User: The target is tRNA threonylcarbamoyladenosine biosynthesis protein TsaE from a Flavobacteriaceae bacterium.

Target sequence: MKWSFTLAELEQTATLLLTNSPTKVIRIDGDLGAGKTTLIAAAVKLLGVKDAANSPTFSLINTYEGLNGPIYHFDFYRLNHPDEALDIGLEEYLDSSYPCFIEWGERVLPHLPLHYDHFTLTQETSTSRVLEKHTT

Starting minibinder: EEEEESLEELAKEFLALYRAVEDEDFDPDSDDDAVEPIKEKAKKLRDKVRNNGGAYWLLRLATENLLEKLEEQEEERKKQ

Modelled complex:
């Protein structure tokens, strides 16, 4: 499934992301500047998070407080080896039943669960993006 | 007869309610006519999402958060 959108349609696209993510583990791929962090921020805002503007690139994880518990946001851009994610307890977060949003998830493939929701965000024009959900 | 709404229709209903609450023209201090219809629609949406089971659980959380925001806004008005 593919959705083309502009910044004006960000909230609509974030709603589609949430409604198409039954596994709670949400991997979003895309190059730097594709808009992953912006889309995740819009999505967690819909879940009640008040201030989620920044990616956790340096800390690997941000924990946001949602209505029904924590919401986890990972960014593995700076990760050098997948096993470094074990130091922060990645598998425990993924098994927790709480939503997990993952940027640069390709860097932790050995530690991802068998089933998760996988999206790619790509630039279409200077003002539009495409969100694609992958079926496997 | 048939009251099934697709996932996309439920998502559109949620987004419309979310935008109504976040609209700068939305004034919770004016009168209850603007707030009560929004709360009633949000409660109906919550029930529809609940009836669709666990596949819609993120949309359910988002809808419950919207209801919580409406109640917080109402409580804040009463304190002023």
């Amino acid at each position: 499934m593919k959705w083309s959108f502009t910044l004006a349609e960000l909230e609509q696209t974030a709603t589609l992301l949430l409604t198409n993510s039954p596994t709670k583990v949400i991997r979003i791929d895309g190059d730097l500047g594709a808009g992953k962090t912006t889309l995740i921020a819009a999505a967690v805002k819909l879940l009640g998070v008040k201030d989620a503007a920044n990616s956790p690139t340096f800390s690997l994880i941000n924990t946001y407080e949602g209505l029904n518990g924590p919401i986890y946001h990972f960014d593995f851009y700076r990760l050098n080896h997948p096993d470094e994610a074990l130091d922060i307890g990645l598998e425990e977060y993924l098994d927790s039943s709480y939503p997990c949003f993952i940027e640069w998830g390709e860097r932790v493939l050995p530690h991802l669960p068998l089933h998760y929701d996988h999206f790619t965000l790509t630039q279409e024009t200077s003002t539009s993006r495409v969100l694609e959900k992958h079926t496997t | 007869e048939e009251e099934e709404e697709s996932l996309e229709e439920l998502a559109k209903e949620f987004l419309a309610l979310y935008r109504a609450v976040e609209d700068e023209d939305f004034d919770p201090d004016s009168d209850d006519d603007a707030v009560e219809p929004i709360k009633e629609k949000a409660k109906k949406l919550r029930d529809k999402v609940r009836n669709n089971g666990g596949a819609y659980w993120l949309l359910r959380l988002a809808t419950e958060n919207l209801l919580e925001k409406l109640e917080e806004q109402e409580e804040e008005r009463k304190k002023q």

Reply: All structures and binding effects discussed here are computed predictions, not measurements.

User: What is the expected affinity change in the first trial, L15R+Y18I?

Reply: A decrease. In the starting binder, Leu15 rests against target Glu11 and Gln12, and Tyr18 against target Glu11 and Leu46. The variant cannot be placed reliably, so lost packing is only a possible cause.

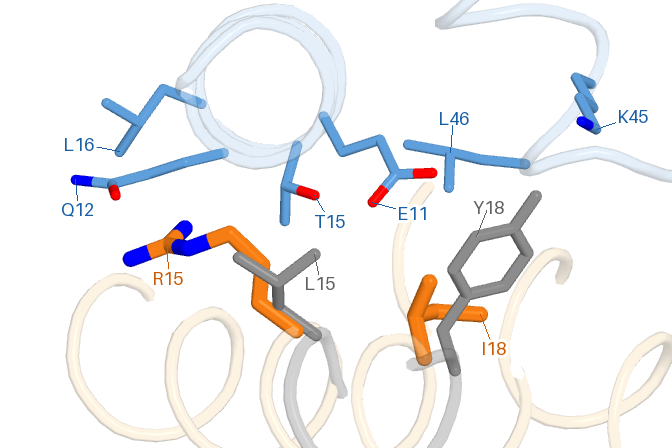
L15R+Y18I overlaid on the earlier pose near target Glu11, Gln12 and Leu46, with old side chains gray, new ones orange and target residues blue. Dashes in these pictures mark polar contacts in a single prediction; the text goes by what most predictions agree on, which may be fewer bonds.

User: Does L58I+L61H+A62L compromise recognition of the target?

Reply: Yes, predicted recognition suffers. Binder Leu58 sits among target Leu18, Ser21, Leu47 and Pro99, while Leu61 meets target Asn68 and Ala62 meets target Leu46. The replacements may spoil this largely nonpolar fit, but their arrangement is uncertain.

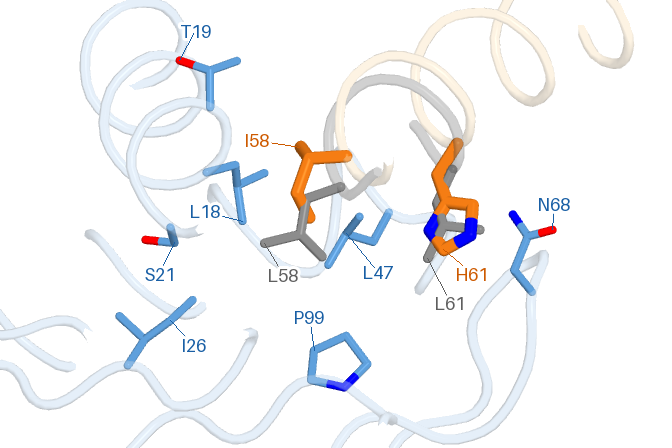
L58I+L61H near target Leu18, Leu47, Asn68 and Pro99.

User: Would swapping the incumbent for the A62D+E64R variant improve our hit?

Reply: No, a large predicted setback, with no dependable pose. Binder Glu64 only grazes target Leu67 and Asn68, so the likelier cause is putting a charge where Ala62 meets the target's nonpolar Leu46.

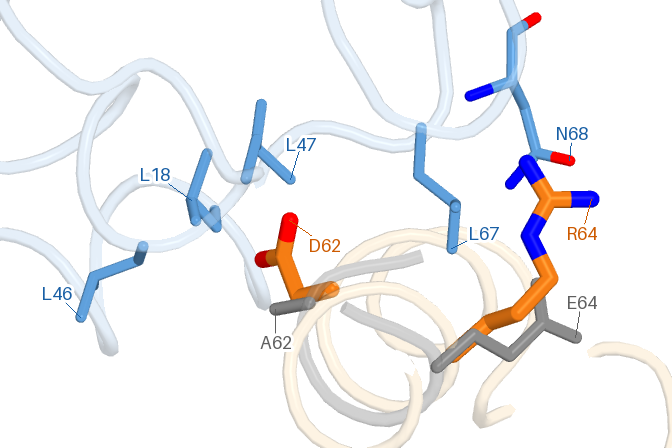
A62D+E64R overlaid on the earlier pose near target Leu46, Leu67 and Asn68.

User: True or false: with A11S+L61W, the binder no longer binds as well as the incumbent.

Reply: False; it is predicted to bind better, and both replacements carry forward. Binder Ser11 hydrogen-bonds to target Thr19, where alanine simply packs. Trp61 keeps leucine's contact with target Asn68 and spreads its broad ring over Leu47, Gly69, Ile71 and Pro99. Either change could help.

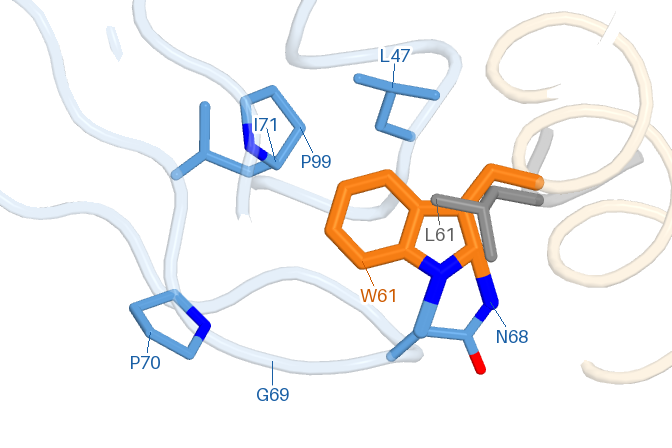
L61W among target Leu47, Asn68, Ile71 and Pro99.

User: What affinity change is expected for L58M+A62K?

Reply: A large decrease. The incumbent's Leu58 touches target Leu18, Leu47 and Pro99, but the variant's contacts are unresolved. Binder Ala62 again gives way to a charge beside target Leu46, a plausible but unisolated cause.

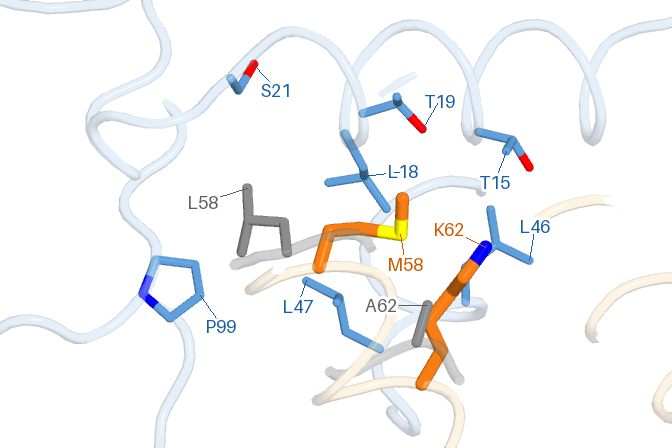
L58M+A62K near target Leu18, Leu46 and Leu47.

User: Does A55I+L58I+A62G compromise recognition?

Reply: Yes, modelled recognition is poorer. Binder Ile58 keeps target Leu18 and Leu47 but loses Pro99, and Gly62, lacking alanine's methyl, hardly reaches target Leu46. Binder position 55 skims target Pro22 either way. Thinner packing may be responsible, and glycine can also destabilize a helix.

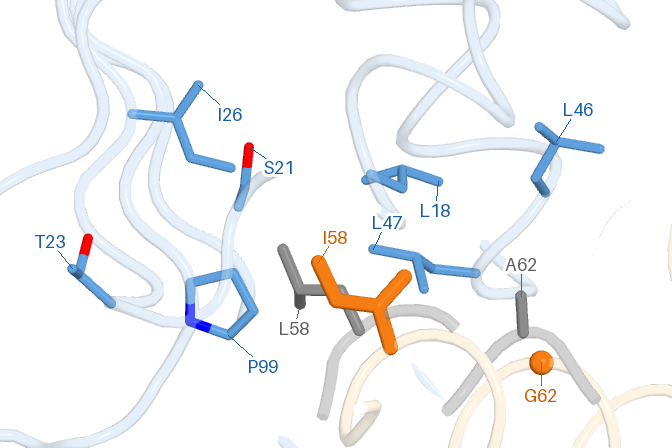
L58I+A62G near target Leu18, Leu46, Leu47 and Pro99.

User: Would adopting A55D+E64D improve our hit?

Reply: No, the predicted change is lateral, so the incumbent stays. The binder's shorter Asp64 loses glutamate's hydrogen bond to target Asn68, while position 55 remains marginal beside target Pro22. That bond seems dispensable.

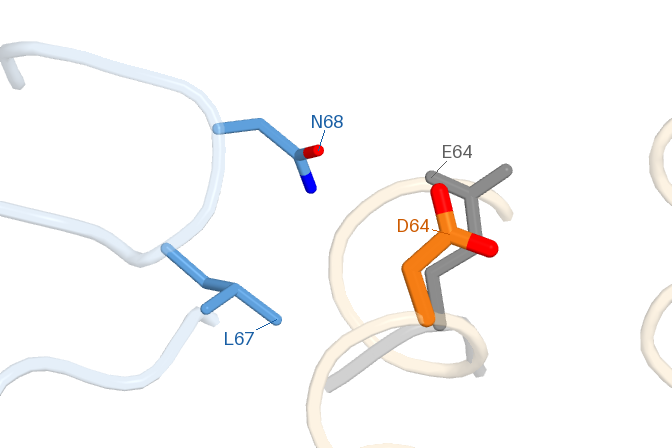
E64D beside target Leu67 and Asn68.

User: True or false: Y18F+L58M leaves the binder weaker than the incumbent.

Reply: False; computed binding improves, and both replacements stay. Binder Phe18, without tyrosine's hydroxyl, adds contact with target Lys45, which now forms a salt bridge with binder Glu22. Flexible Met58 keeps target Leu18 and trades Leu47 and Pro99 for Thr19. Credit cannot be divided, but A62K now looks the likelier problem in L58M+A62K.

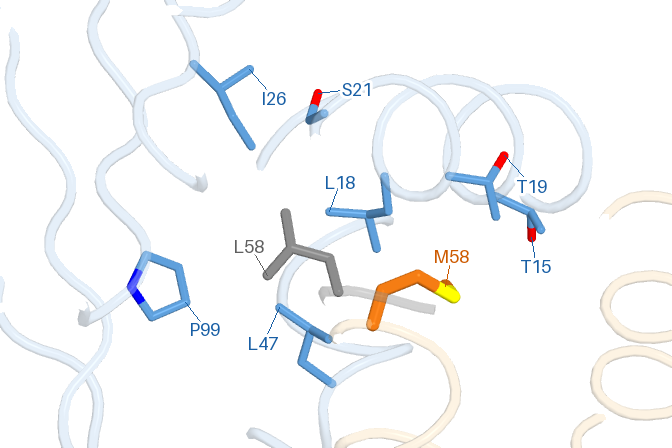
L58M near target Leu18, Thr19, Leu47 and Pro99.

User: What is the expected affinity change for E22Q+N65Q?

Reply: A decrease. The binder's neutral Gln22 loses the salt bridge to target Lys45. Binder Asn65 hydrogen-bonds to target Asn68 and the Leu47 backbone, whereas the longer Gln65 merely rests on target Gly48. Either loss could matter.

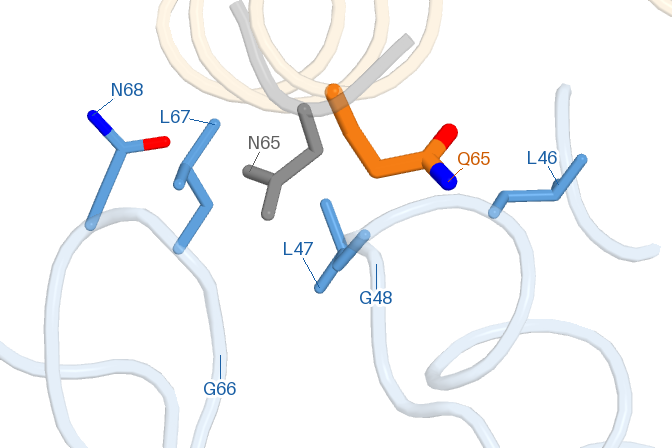
N65Q near target Leu47, Gly48 and Asn68.

User: Does L15E+R19H compromise recognition?

Reply: Yes, severely in the prediction, and no reliable pose emerges. Binder Arg19 forms a salt bridge with target Glu11, which short, mostly neutral histidine is unlikely to preserve. Replacing binder Leu15 with glutamate may also turn packing against that same acid into repulsion.

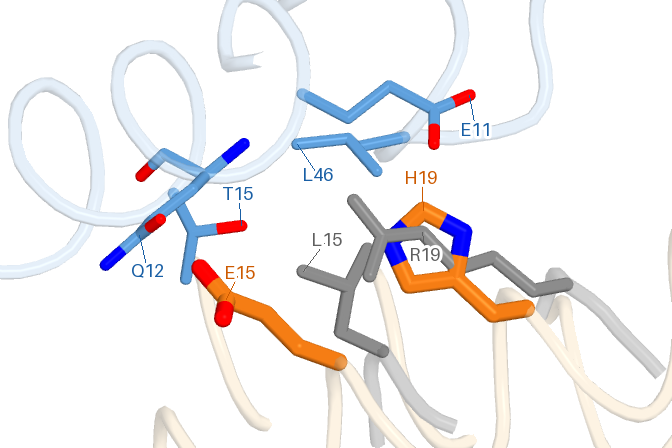
L15E+R19H near target Glu11 and Gln12.

User: Would trading the incumbent for A55L+A62T improve our hit?

Reply: No, a setback is predicted. Binder Leu55 still only brushes target Pro22, while Thr62 presses on target Leu46 and Leu47, exceeding alanine's light contact. Elsewhere, binder Glu22 loses its bridge to target Lys45, and Asn65 its packing against target Leu47. The added bulk may shift the binder.

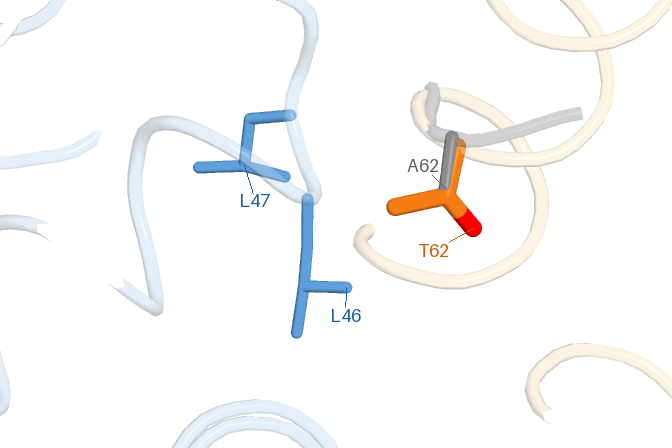
A62T beside target Leu46 and Leu47.

User: True or false: with E8N+S11G+Y56H+W57F, binding falls below the incumbent's.

Reply: False; predicted binding is better, and all four carry forward. Binder Trp57 hydrogen-bonds to the target's Ser21 backbone. The smaller Phe57 instead makes a backbone-to-backbone hydrogen bond with target Pro22 and lies against Thr23, Lys24, Ser97, Tyr98 and Pro99. Binder Met58 gains a similar bond to target Ser21, and His56 newly meets target Pro22. Binder Asn8 and Gly11 make only glancing contact. Backbone pairing may explain the gain, though no replacement is isolated.

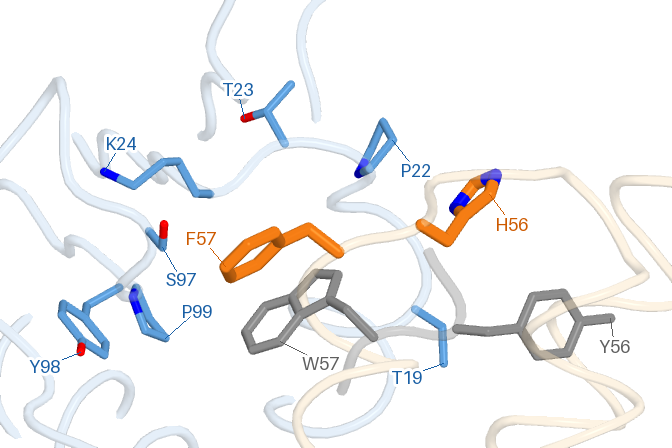
Y56H+W57F near target Pro22, Thr23, Lys24 and Pro99.

User: What affinity change is expected for F18S+N65W?

Reply: A large decrease. Binder Ser18 gives up phenylalanine's packing against target Lys45 and Leu46. Trp65 extends asparagine's contact with target Leu47 to Leu46, Gly48 and Leu67. Those additions may fail to offset the missing ring, or the bulk itself may hurt.

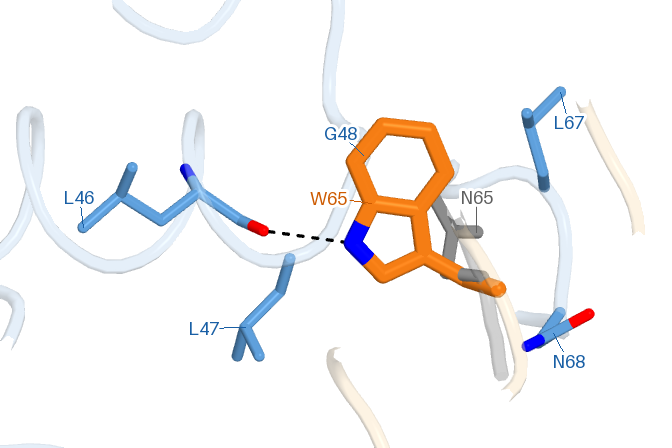
N65W near target Leu46, Leu47, Gly48 and Leu67.

User: Does A55D+E64D+N65A compromise recognition?

Reply: No, predicted recognition improves, making this the incumbent. Binder Asp55 now packs against target Pro22 as binder His56 lets go, Asp64 stays marginal near target Asn68, and Ala65 loosens contact with target Leu47. The lateral result for A55D+E64D points toward N65A, although that trial uses a different incumbent. The contacts do not clearly explain the gain; alanine's preference for helices might.

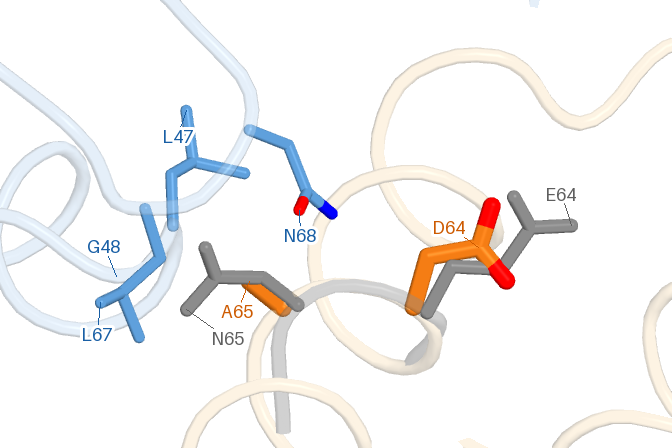
E64D+N65A near target Leu47, Gly48, Leu67 and Asn68.

User: Would switching to A34D+E68R improve our hit?

Reply: No, it is computed as a lateral move and is not kept. Binder Arg68 retains glutamate's packing against target Leu67 and adds hydrogen bonds to that residue's backbone and target Asn68. Competition from water may limit their value. Binder position 34 stays off the interface.

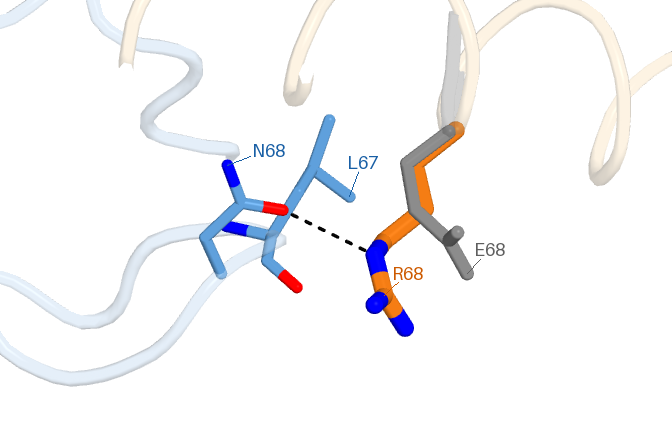
E68R beside target Leu67 and Asn68.

User: True or false: with D32A+E68R, the binder no longer matches the incumbent.

Reply: False; it is expected to bind about as well, and the incumbent stays. Binder Arg68 forms the same extra hydrogen bonds, again without evident benefit, and position 32 has no lasting target contact before or after.

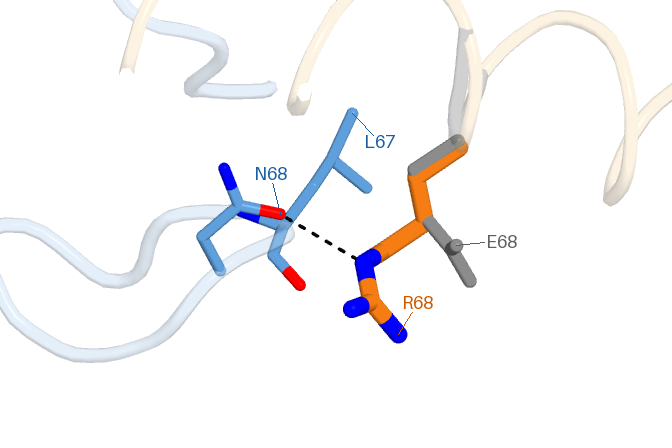
E68R with target Leu67 and Asn68.

User: What is the expected affinity change for E68R+E72I?

Reply: None to speak of, so neither is kept. Binder Arg68 simply leans on target Leu67, as glutamate does. Ile72 keeps a faint contact with target Leu67 and loses one with Lys50. This edge appears tolerant.

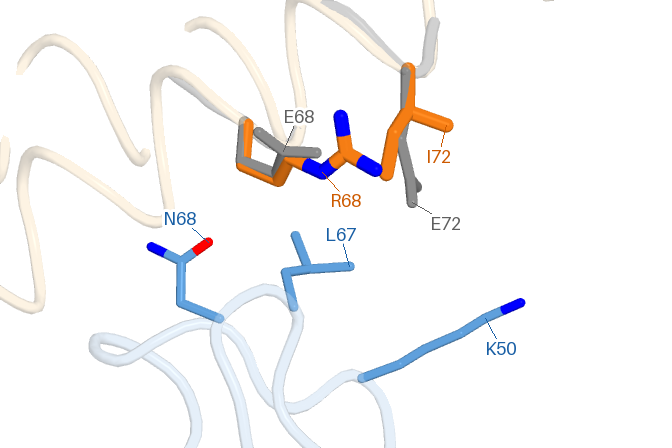
E68R+E72I near target Lys50, Leu67 and Asn68.

User: Which design is best overall?

Reply: The incumbent carrying E8N+A11G+Y18F+A55D+Y56H+W57F+L58M+L61W+E64D+N65A, which is predicted to bind far better than the start.

Final sequence: EEEEESLNELGKEFLALFRAVEDEDFDPDSDDDAVEPIKEKAKKLRDKVRNNGGDHFMLRWATDALLEKLEEQEEERKKQ

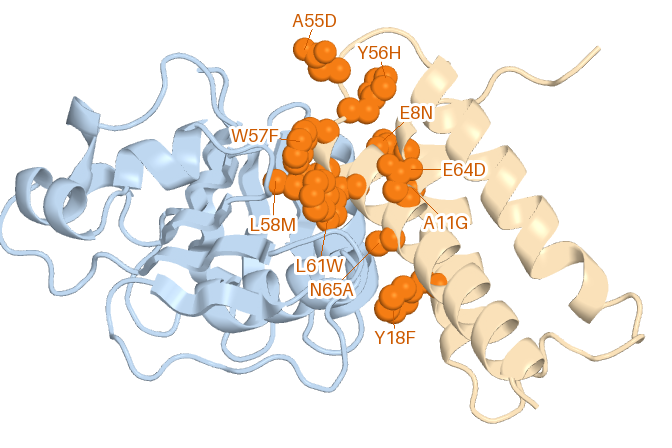
The final complex, with the target pale blue, the binder pale orange and side chains that differ from the start as orange spheres.

User: What does this target want from a binder?

Reply: The predictions favor a nonpolar face across two helices, flanked by complementary charges, though grouped replacements leave individual preferences as inferences.

On the binder's first helix, they favor aromatic Phe14 and Phe18 against target Leu46, and nonpolar Leu15 against target Glu11 and Gln12. Positive Arg19 pairs with target Glu11, and negative Glu22 with target Lys45.

On the binder's third helix, they favor aromatic Phe57 and flexible Met58, whose backbones pair with target Pro22 and Ser21, with the methionine reaching target Leu18 and Ile26. Binder Leu59 covers target Thr19, and the large Trp61 spans target Leu47, Asn68, Tyr98 and Pro99. Small alanines suit binder positions 62 and 65.

They argue against replacing binder Ala62, especially with a charge, and against removing the ring at 18, charging position 15 or giving up either salt bridge. Extra hydrogen bonds from binder positions 64 and 68 bring little predicted benefit.